# Design review of a nanobody against a Geobacteraceae hotdog domain-containing protein

Target sequence: MEPGVGATARVQVTGSSGGYPPILLVESVAQLGGIAAAREGDGGGFLAAIDRAEFRAPVSNGATLTITARIAKSFGPLHLVEGEVTSGEGTVATMTLTLKVGPLP

Starting nanobody, numbered sequentially along the chain: QVQLVESGGGLVRTGGSLRLSCAASGSNFKDYNFKWYRQAPGLQREWIATIDPYGGTMYASSVEGRFTGSRENEETVYLYLNNLEPEDTAVYYCEVTRLFSFSGYWGQGTQVTVSS

Modelled complex:
């Protein structure tokens, strides 16, 4: 994983109840994007905005998701992240997020 | 007062396995991620896994396929470490963060040592 470029990870959905909430797809991209954007000394931040989110398919327990977070632009501590979530052969969600990443308070 | 306690670390031979636990108390953790990090001597802390409130698990590429996280309940998670190698030697830390936050509360860590 290269800082400032992006990251890819997999999510294994192993919950015990009904469908996986779509908001957790946004969370996964945000968390991965925050890790990818962080520099030495960074350890805090938050999701500042959901600029765009599109949810195309539900996620069932047992699914394996591939999460891709690409750092499209950075301006100081602010990072624009393009995210994609796929399952098997299909797109589950795409999104554009603004993250703030910086030193611990 | 929030407290996180990691346990289950120890000394194990190459190829061995361990189960780490993280127990959180002092708040409602229903909507929190549990995150695992590790830090080897002289190196920066490395994110290795996240377990979300609905049981979804995400892993760093360095540990994917060997480590498995699970959530017992709102306050307790496990990390199963399999096929351990000396490079996995580190202090393993648990952190809880609210959704959409990149920082939160930390435990004091548990040592994992993998010998040849």
């Amino acid at each position: 994983m290269e800082p400032g470029v992006g990251a890819t990870a997999r999510v294994q959905v192993t919950g015990s109840s009904g469908g996986y909430p779509p908001i957790l797809l946004v969370e996964s991209v945000a968390q991965l994007g925050g890790i990818a954007a962080a520099r030495e000394g960074d350890g805090g931040g938050f999701l500042a905005a959901i600029d765009r989110a599109e949810f195309r398919a539900p996620v069932s327990n047992g699914a394996t998701l591939t999460i891709t977070a690409r750092i499209a632009k950075s301006f100081g501590p602010l990072h624009l992240v393009e995210g994609e979530v796929t399952s098997g052969e299909g797109t589950v969600a795409t999104m554009t997020l603004t993250l703030k990443v910086g030193p611990l308070p | 007062q929030v407290q996180l306690v990691e346990s289950g670390g120890g000394l194990v031979r190459t190829g061995g396995s361990l189960r780490l636990s993280c127990a959180a108390s002092g708040s409602n953790f229903k909507d929190y991620n549990f995150k695992w990090y590790r830090q080897a001597p002289g190196l920066q802390r490395e994110w290795i896994a996240t377990i979300d409130p609905y049981g979804g698990t995400m892993y760093a590429s360095s540990v994917e396929g060997r480590f498995t996280g699970s959530r017992e309940n709102e306050e307790t998670v496990y990390l199963y470490l399999n096929n351990l190698e000396p490079e996995d030697t580190a202090v393993y830390y648990c952190e809880v963060t609210r959704l959409f936050s990149f920082s939160g509360y930390w435990g004091q860590g548990t040592q994992v040592t993998v010998s040849s």

All structures and binding effects described here were computed, and none was measured experimentally.

Candidate 1. The sequence containing S103D, in CDR3, was predicted to bind the target more tightly than the starting design. The serine had only brushed target G43, G44, G45 and L104, whereas the aspartate formed a hydrogen bond to the backbone of G45. Glycine leaves its backbone accessible, and a carboxylate is a good acceptor, which probably explained the gain. This candidate became the incumbent.

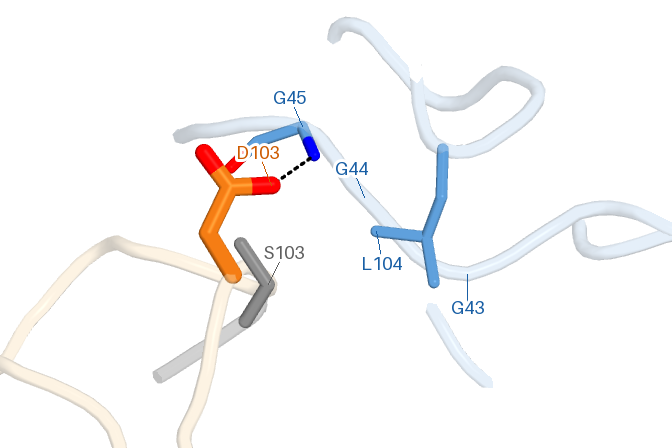
S103D beside target G43, G44, G45 and L104, with the old side chain in gray, the new one in orange and target residues in blue. Each close-up shows one of several predicted models, with close polar atoms joined by dashes; only those that persist from model to model count as bonds in the text.

Candidate 2. Following L99P, in CDR3, the complex showed impaired predicted binding. The leucine had packed against target E27, which proline hardly reached. Elsewhere, binder Q44 and D103 gained packing on target E40 and G44, respectively, while binder G55 lost its backbone-to-backbone hydrogen bond with target T14. Proline probably fitted this helical surface less well and may also have constrained the loop. L99 was kept.

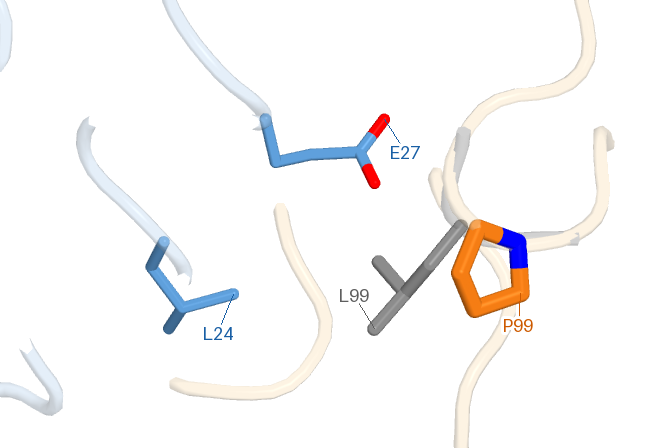
L99P with target L24 and E27.

Candidate 3. Carrying F102I, in CDR3, the modelled complex appeared far less stable than the incumbent. The phenylalanine had lain between target helix residues A30, Q31 and G34 and strand residues G44, G45, F46, L99 and V101. Isoleucine kept the backbone hydrogen bond with G45 but packed only on G44, G45 and F46. Binder D103 gained packing on target G44, while binder M58 left target L32 and the G55 backbone pairing with target T14 disappeared. The shorter, branched side chain seemed unable to fill the pocket, and F102 stayed.

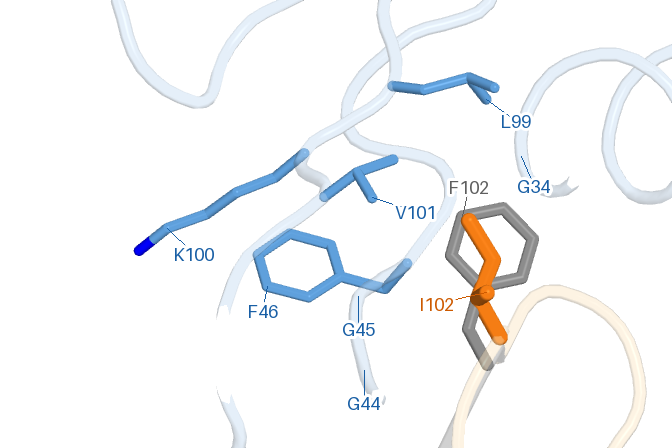
F102I with target G34, G44, G45, F46, L99, K100 and V101.

Candidate 4. The Y54W form of the binder, altered in CDR2, was predicted to grip the target less tightly. Tryptophan preserved the tyrosine's packing on target P21 and L24, added Y20 and formed a hydrogen bond to the backbone of G19. These richer contacts did not explain the decline. The bulkier ring may have disturbed the loop, since neighbouring binder G55 lost its backbone pairing with target T14. The substitution was dropped.

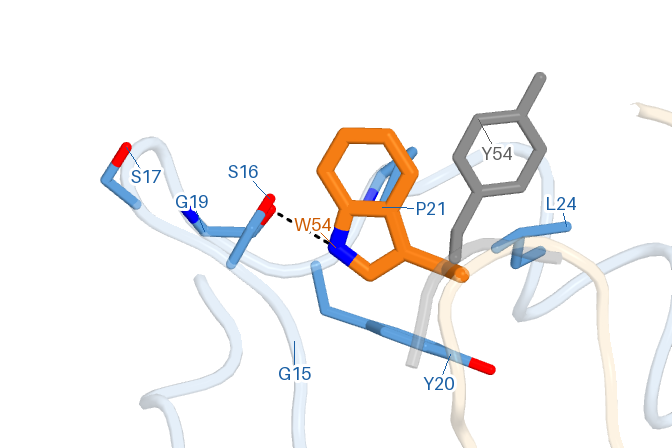
Y54W with the target loop around G19, Y20 and P21, and nearby L24.

Candidate 5. The sequence containing G56A, in CDR2, was predicted to bind more tightly. The glycine had only grazed target V11, Q12, V13 and Y20. Alanine packed against Y20, as binder Y54 now also did. Binder G55 lost its backbone-to-backbone pairing with target T14, although its backbone still made a hydrogen bond to that residue. The added methyl group plausibly filled a small gap beside the aromatic ring and may have steadied the loop. This design, with S103D and G56A, became the incumbent.

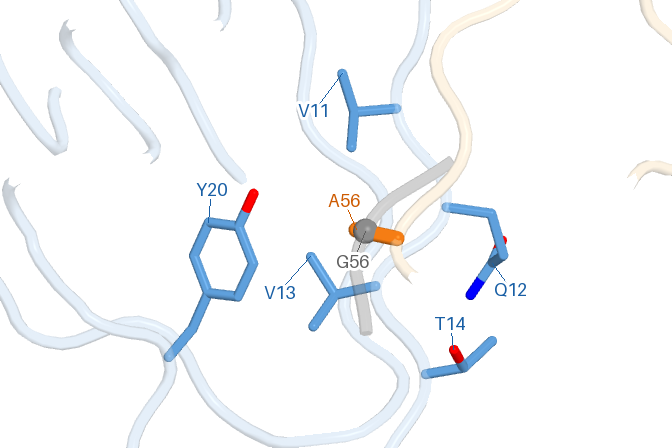
G56A with target V11, Q12, V13, T14 and Y20.

Candidate 6. Following L99Y, computed binding was impaired relative to the new incumbent. Tyrosine packed on target L24 and E27, just as leucine did in that design. Binder F100 gained packing on target V26, and binder M58 lost it on target S28. The contacts offered no clear explanation, though a flat ring may have suited the site less well than a branched aliphatic chain. L99 was retained.

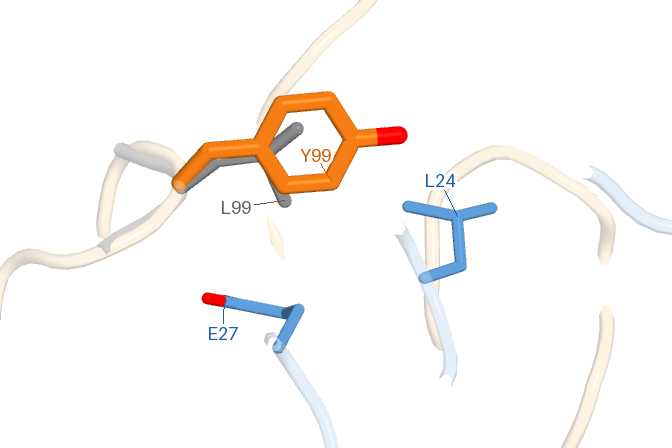
L99Y with target L24 and E27.

Candidate 7. Carrying G55Y, in CDR2, the modelled complex appeared about as stable as the incumbent. Position 55 made a hydrogen bond to target T14 through its backbone both before and after the substitution, and binder A56 gained packing on target V13. The ring found no partner of its own, which suggested that it added little to the interface. The incumbent stood.

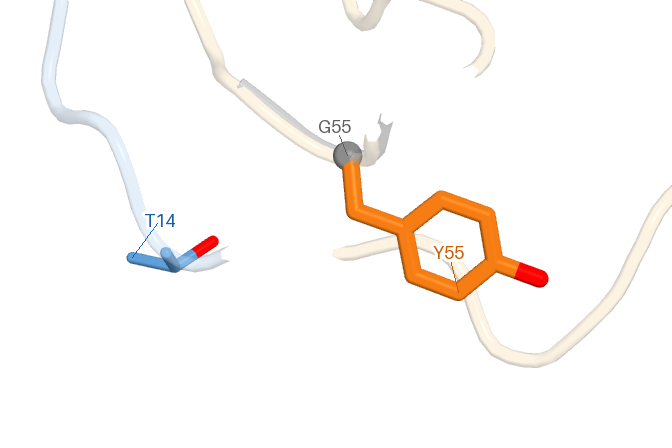
G55Y with target T14.

Candidate 8. The Y54F form was predicted to grip the target about as tightly as the incumbent. Phenylalanine kept the packing on target Y20 and P21, gave up L24 and reached V13, G15 and G19. Binder A56 also gained packing on target V13. The tyrosine hydroxyl therefore seemed dispensable, and the rearranged contacts brought no evident advantage. Y54 remained.

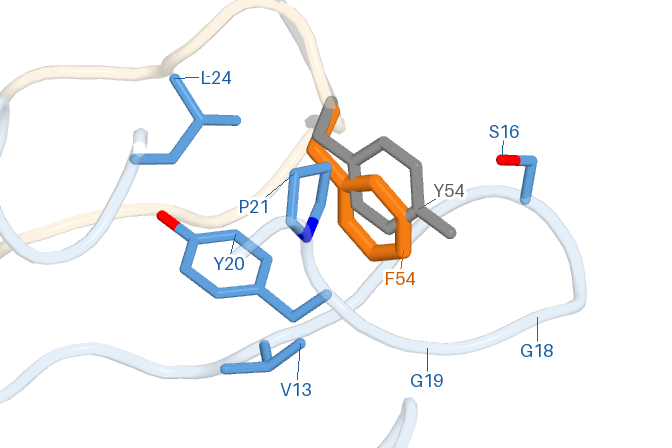
Y54F with target V13, G19, Y20, P21 and L24.

Candidate 9. The sequence containing L99A was predicted to bind more loosely. Alanine lost the leucine's packing on target L24 and scarcely met E27. As with tyrosine, binder F100 gained contact with target V26 while binder M58 lost it with S28. Smaller, cyclic and aromatic replacements had all fallen short, suggesting that leucine's particular size and shape suited this stretch of helix. The substitution was not carried forward.

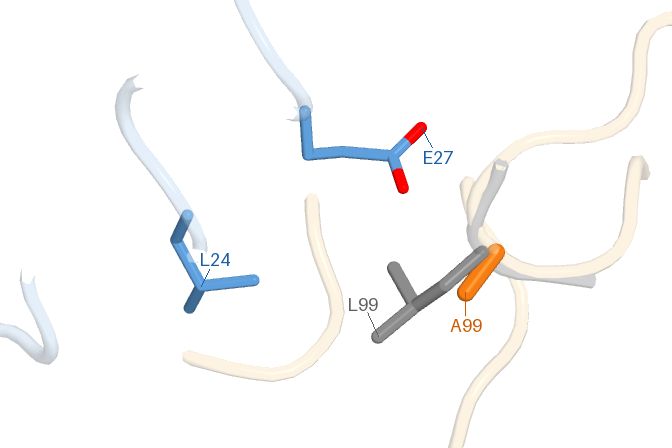
L99A with target L24 and E27.

Candidate 10. Following G55R, predicted binding was essentially unchanged. Arginine kept the backbone hydrogen bond to target T14 and made no new contact. Since glycine, tyrosine and arginine performed alike, this position appeared to engage the target through its main chain, with little regard for side-chain size or charge. G55 was kept.

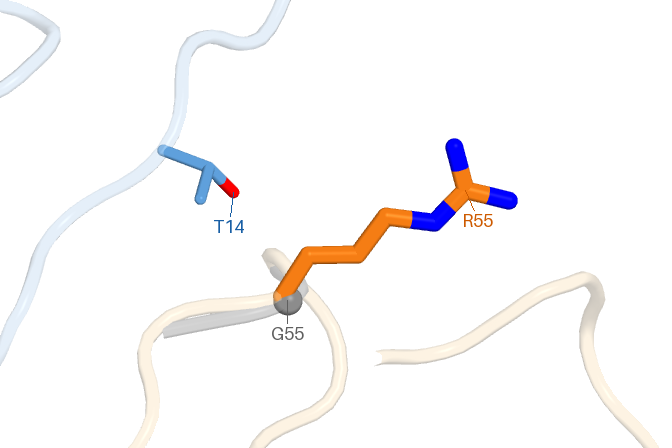
G55R with target T14.

Candidate 11. Carrying M58E, in CDR2, the modelled complex appeared far less stable than the incumbent. Methionine had packed on target strand residues A9 and V11 and helix residues S28 and L32. Glutamate kept A9 and V11 and formed a hydrogen bond to S28, but no longer packed on L32. That bond probably could not repay the cost of moving a polar group out of water into a largely hydrophobic site. M58 stayed.

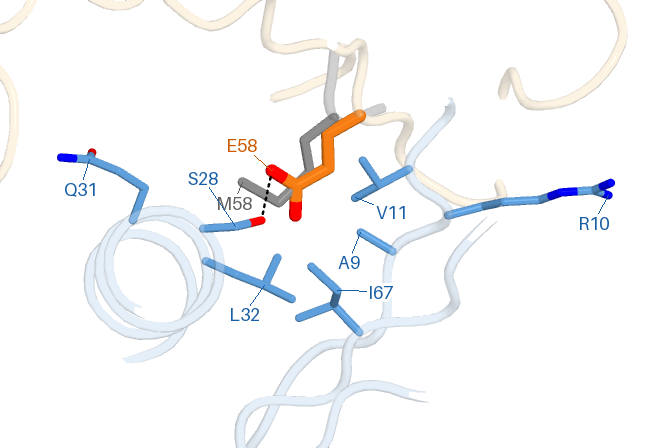
M58E with target A9, V11, S28 and L32.

Candidate 12. The F102W form was predicted to grip the target less tightly. Tryptophan kept the backbone bond with target G45 and most of the phenylalanine's packing, adding a hydrogen bond to Q31 but losing V101. Binder F100 gained packing on target V26 and binder S101 bonded to the target G45 backbone, while framework W47 lost contact with target L32. The decline was smaller than with isoleucine, so the pocket seemed to favor an aromatic ring but to fit the larger one imperfectly. F102 was retained.

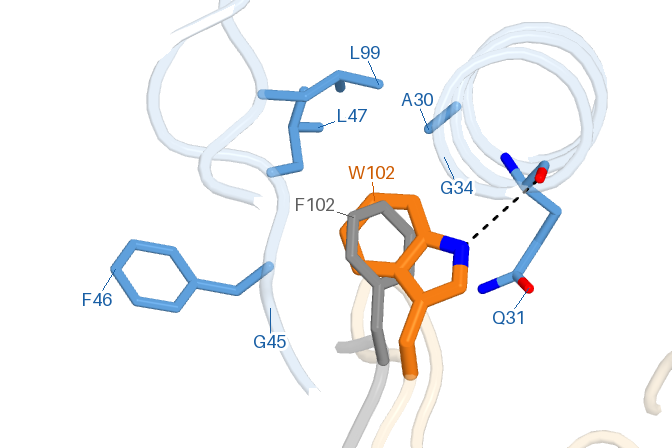
F102W with target A30, Q31, G34, G45, F46 and L99.

Candidate 13. The sequence containing R98N, in CDR3, was predicted to bind more loosely. Arginine had made only marginal contact with target E27, and asparagine was similarly peripheral to E27 and Q31. Binder M58 lost its packing on target S28. Direct contacts did not account for the result, although arginine may have supported the loop or attracted the acidic E27 at a distance. R98 remained.

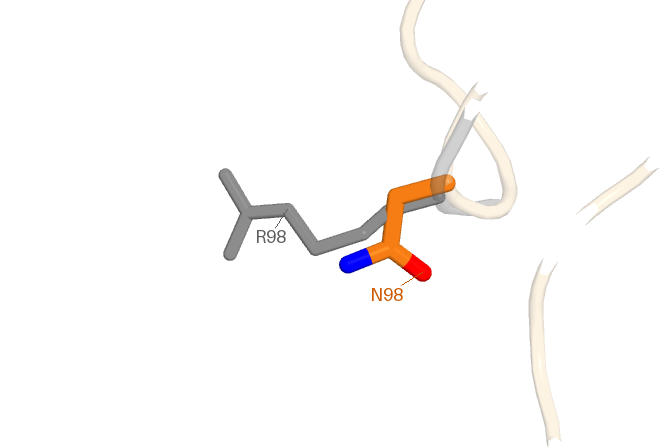
R98N, with no target residue close enough to be drawn.

Candidate 14. Following Y54S, predicted binding was about the same as the incumbent's. Serine kept the packing on target Y20 but lost P21 and L24. Binder D52 also stopped packing on Y20, binder G55 lost its hydrogen bond to target T14, and binder M58 left target S28. Those losses made little difference, suggesting that neither the ring at position 54 nor the T14 bond was essential. The substitution was not adopted.

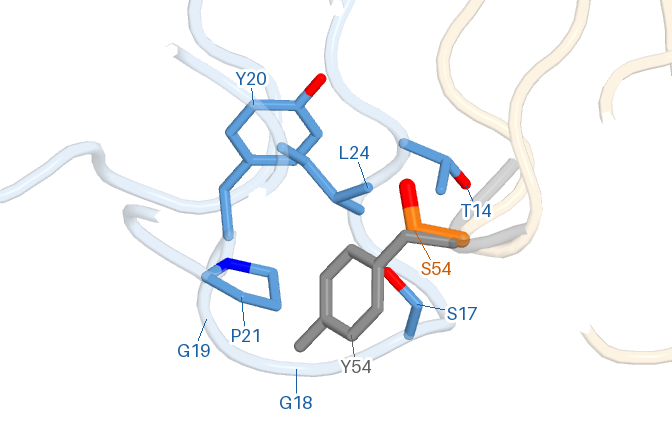
Y54S with target T14, G19, Y20, P21 and L24.

Candidate 15. Carrying M58Q, the modelled complex appeared far less stable than the incumbent. Glutamine packed on target A9 and V11 but lost methionine's contacts with S28 and L32. Because this neutral side chain also caused a large decline, charge alone was unlikely to explain the glutamate result. The site more probably needed a nonpolar chain reaching from strand to helix. M58 was kept.

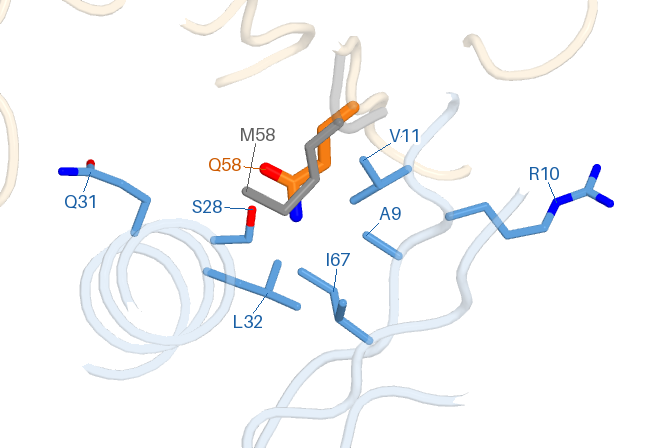
M58Q with target A9, V11, S28 and L32.

Candidate 16. The F102Q form was predicted to grip the target far less tightly. Glutamine retained the backbone bond with target G45, but its packing shrank to G44 and G45, and binder M58 lost contact with target L32. Every replacement at position 102 had preserved that backbone bond and still fared worse, which pointed to the phenyl ring's fit as the deciding feature. F102 stayed.

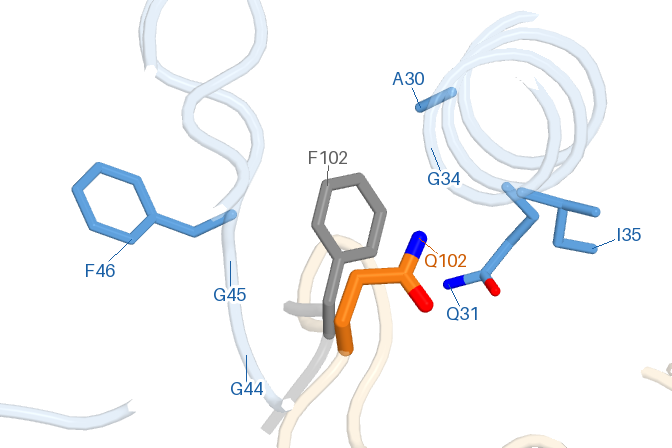
F102Q with target A30, Q31, G34, G44, G45 and F46.

Candidate 17. The sequence containing Y59V, in CDR2, was predicted to bind with essentially unchanged tightness. Both tyrosine and valine formed a backbone-to-backbone hydrogen bond with target R10. Valine is well suited to a strand conformation, and the pairing apparently did not depend on the aromatic side chain. The incumbent stood.

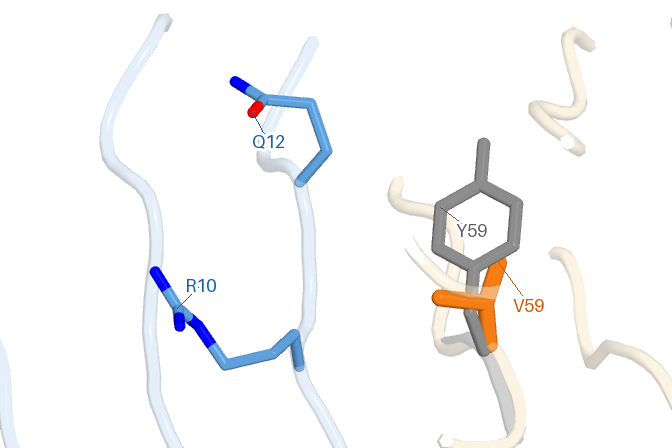
Y59V with target R10 and Q12.

The best design overall was candidate 5, carrying S103D and G56A. It was predicted to bind far better than the starting nanobody, and its interface was modelled with confidence.

Final sequence: QVQLVESGGGLVRTGGSLRLSCAASGSNFKDYNFKWYRQAPGLQREWIATIDPYGATMYASSVEGRFTGSRENEETVYLYLNNLEPEDTAVYYCEVTRLFSFDGYWGQGTQVTVSS

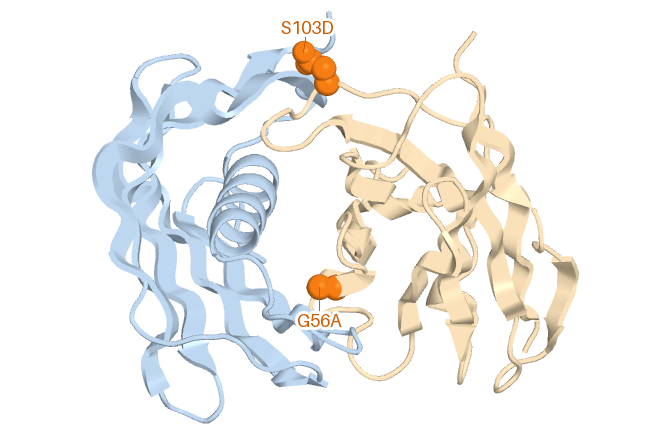
The whole final complex, with the target in pale blue, the binder in pale orange and the side chains that differ from the start as orange spheres.

Taken together, the predictions favored a binder with well-fitted hydrophobic side chains in both CDR2 and CDR3. Position 102 called for phenylalanine, between the target helix at A30 to G34 and the strand residues around F46 and V101. Position 58 called for methionine, bridging target A9 and V11 to L32, and position 99 preferred leucine against target L24 and E27. The predicted gains came from modest changes beside these anchors: an aspartate at 103 for the target G45 backbone and an alanine at 56 against target Y20.

Other modelled contacts were never tested by substitution. Binder F100 packed on target I23, E27 and L47 and paired with the L47 backbone, while T57 paired with the backbone of target Q12. Binder N33 formed a hydrogen bond to target E27, K35 and S101 to Q31, and D52 to Y20. In the binder framework, W47 packed on target A9, L32 and I35, and E64 made a salt bridge with target R10.

Binder positions 55 and 59 tolerated the replacements tried, and position 54 accepted phenylalanine or serine. The predictions argued against tryptophan at 54, polar side chains at 58, and smaller, polar or bulkier ones at 102, and they favored leaving R98 and L99 in place. At the hydrophobic anchors, a close nonpolar fit was favored over an extra hydrogen bond.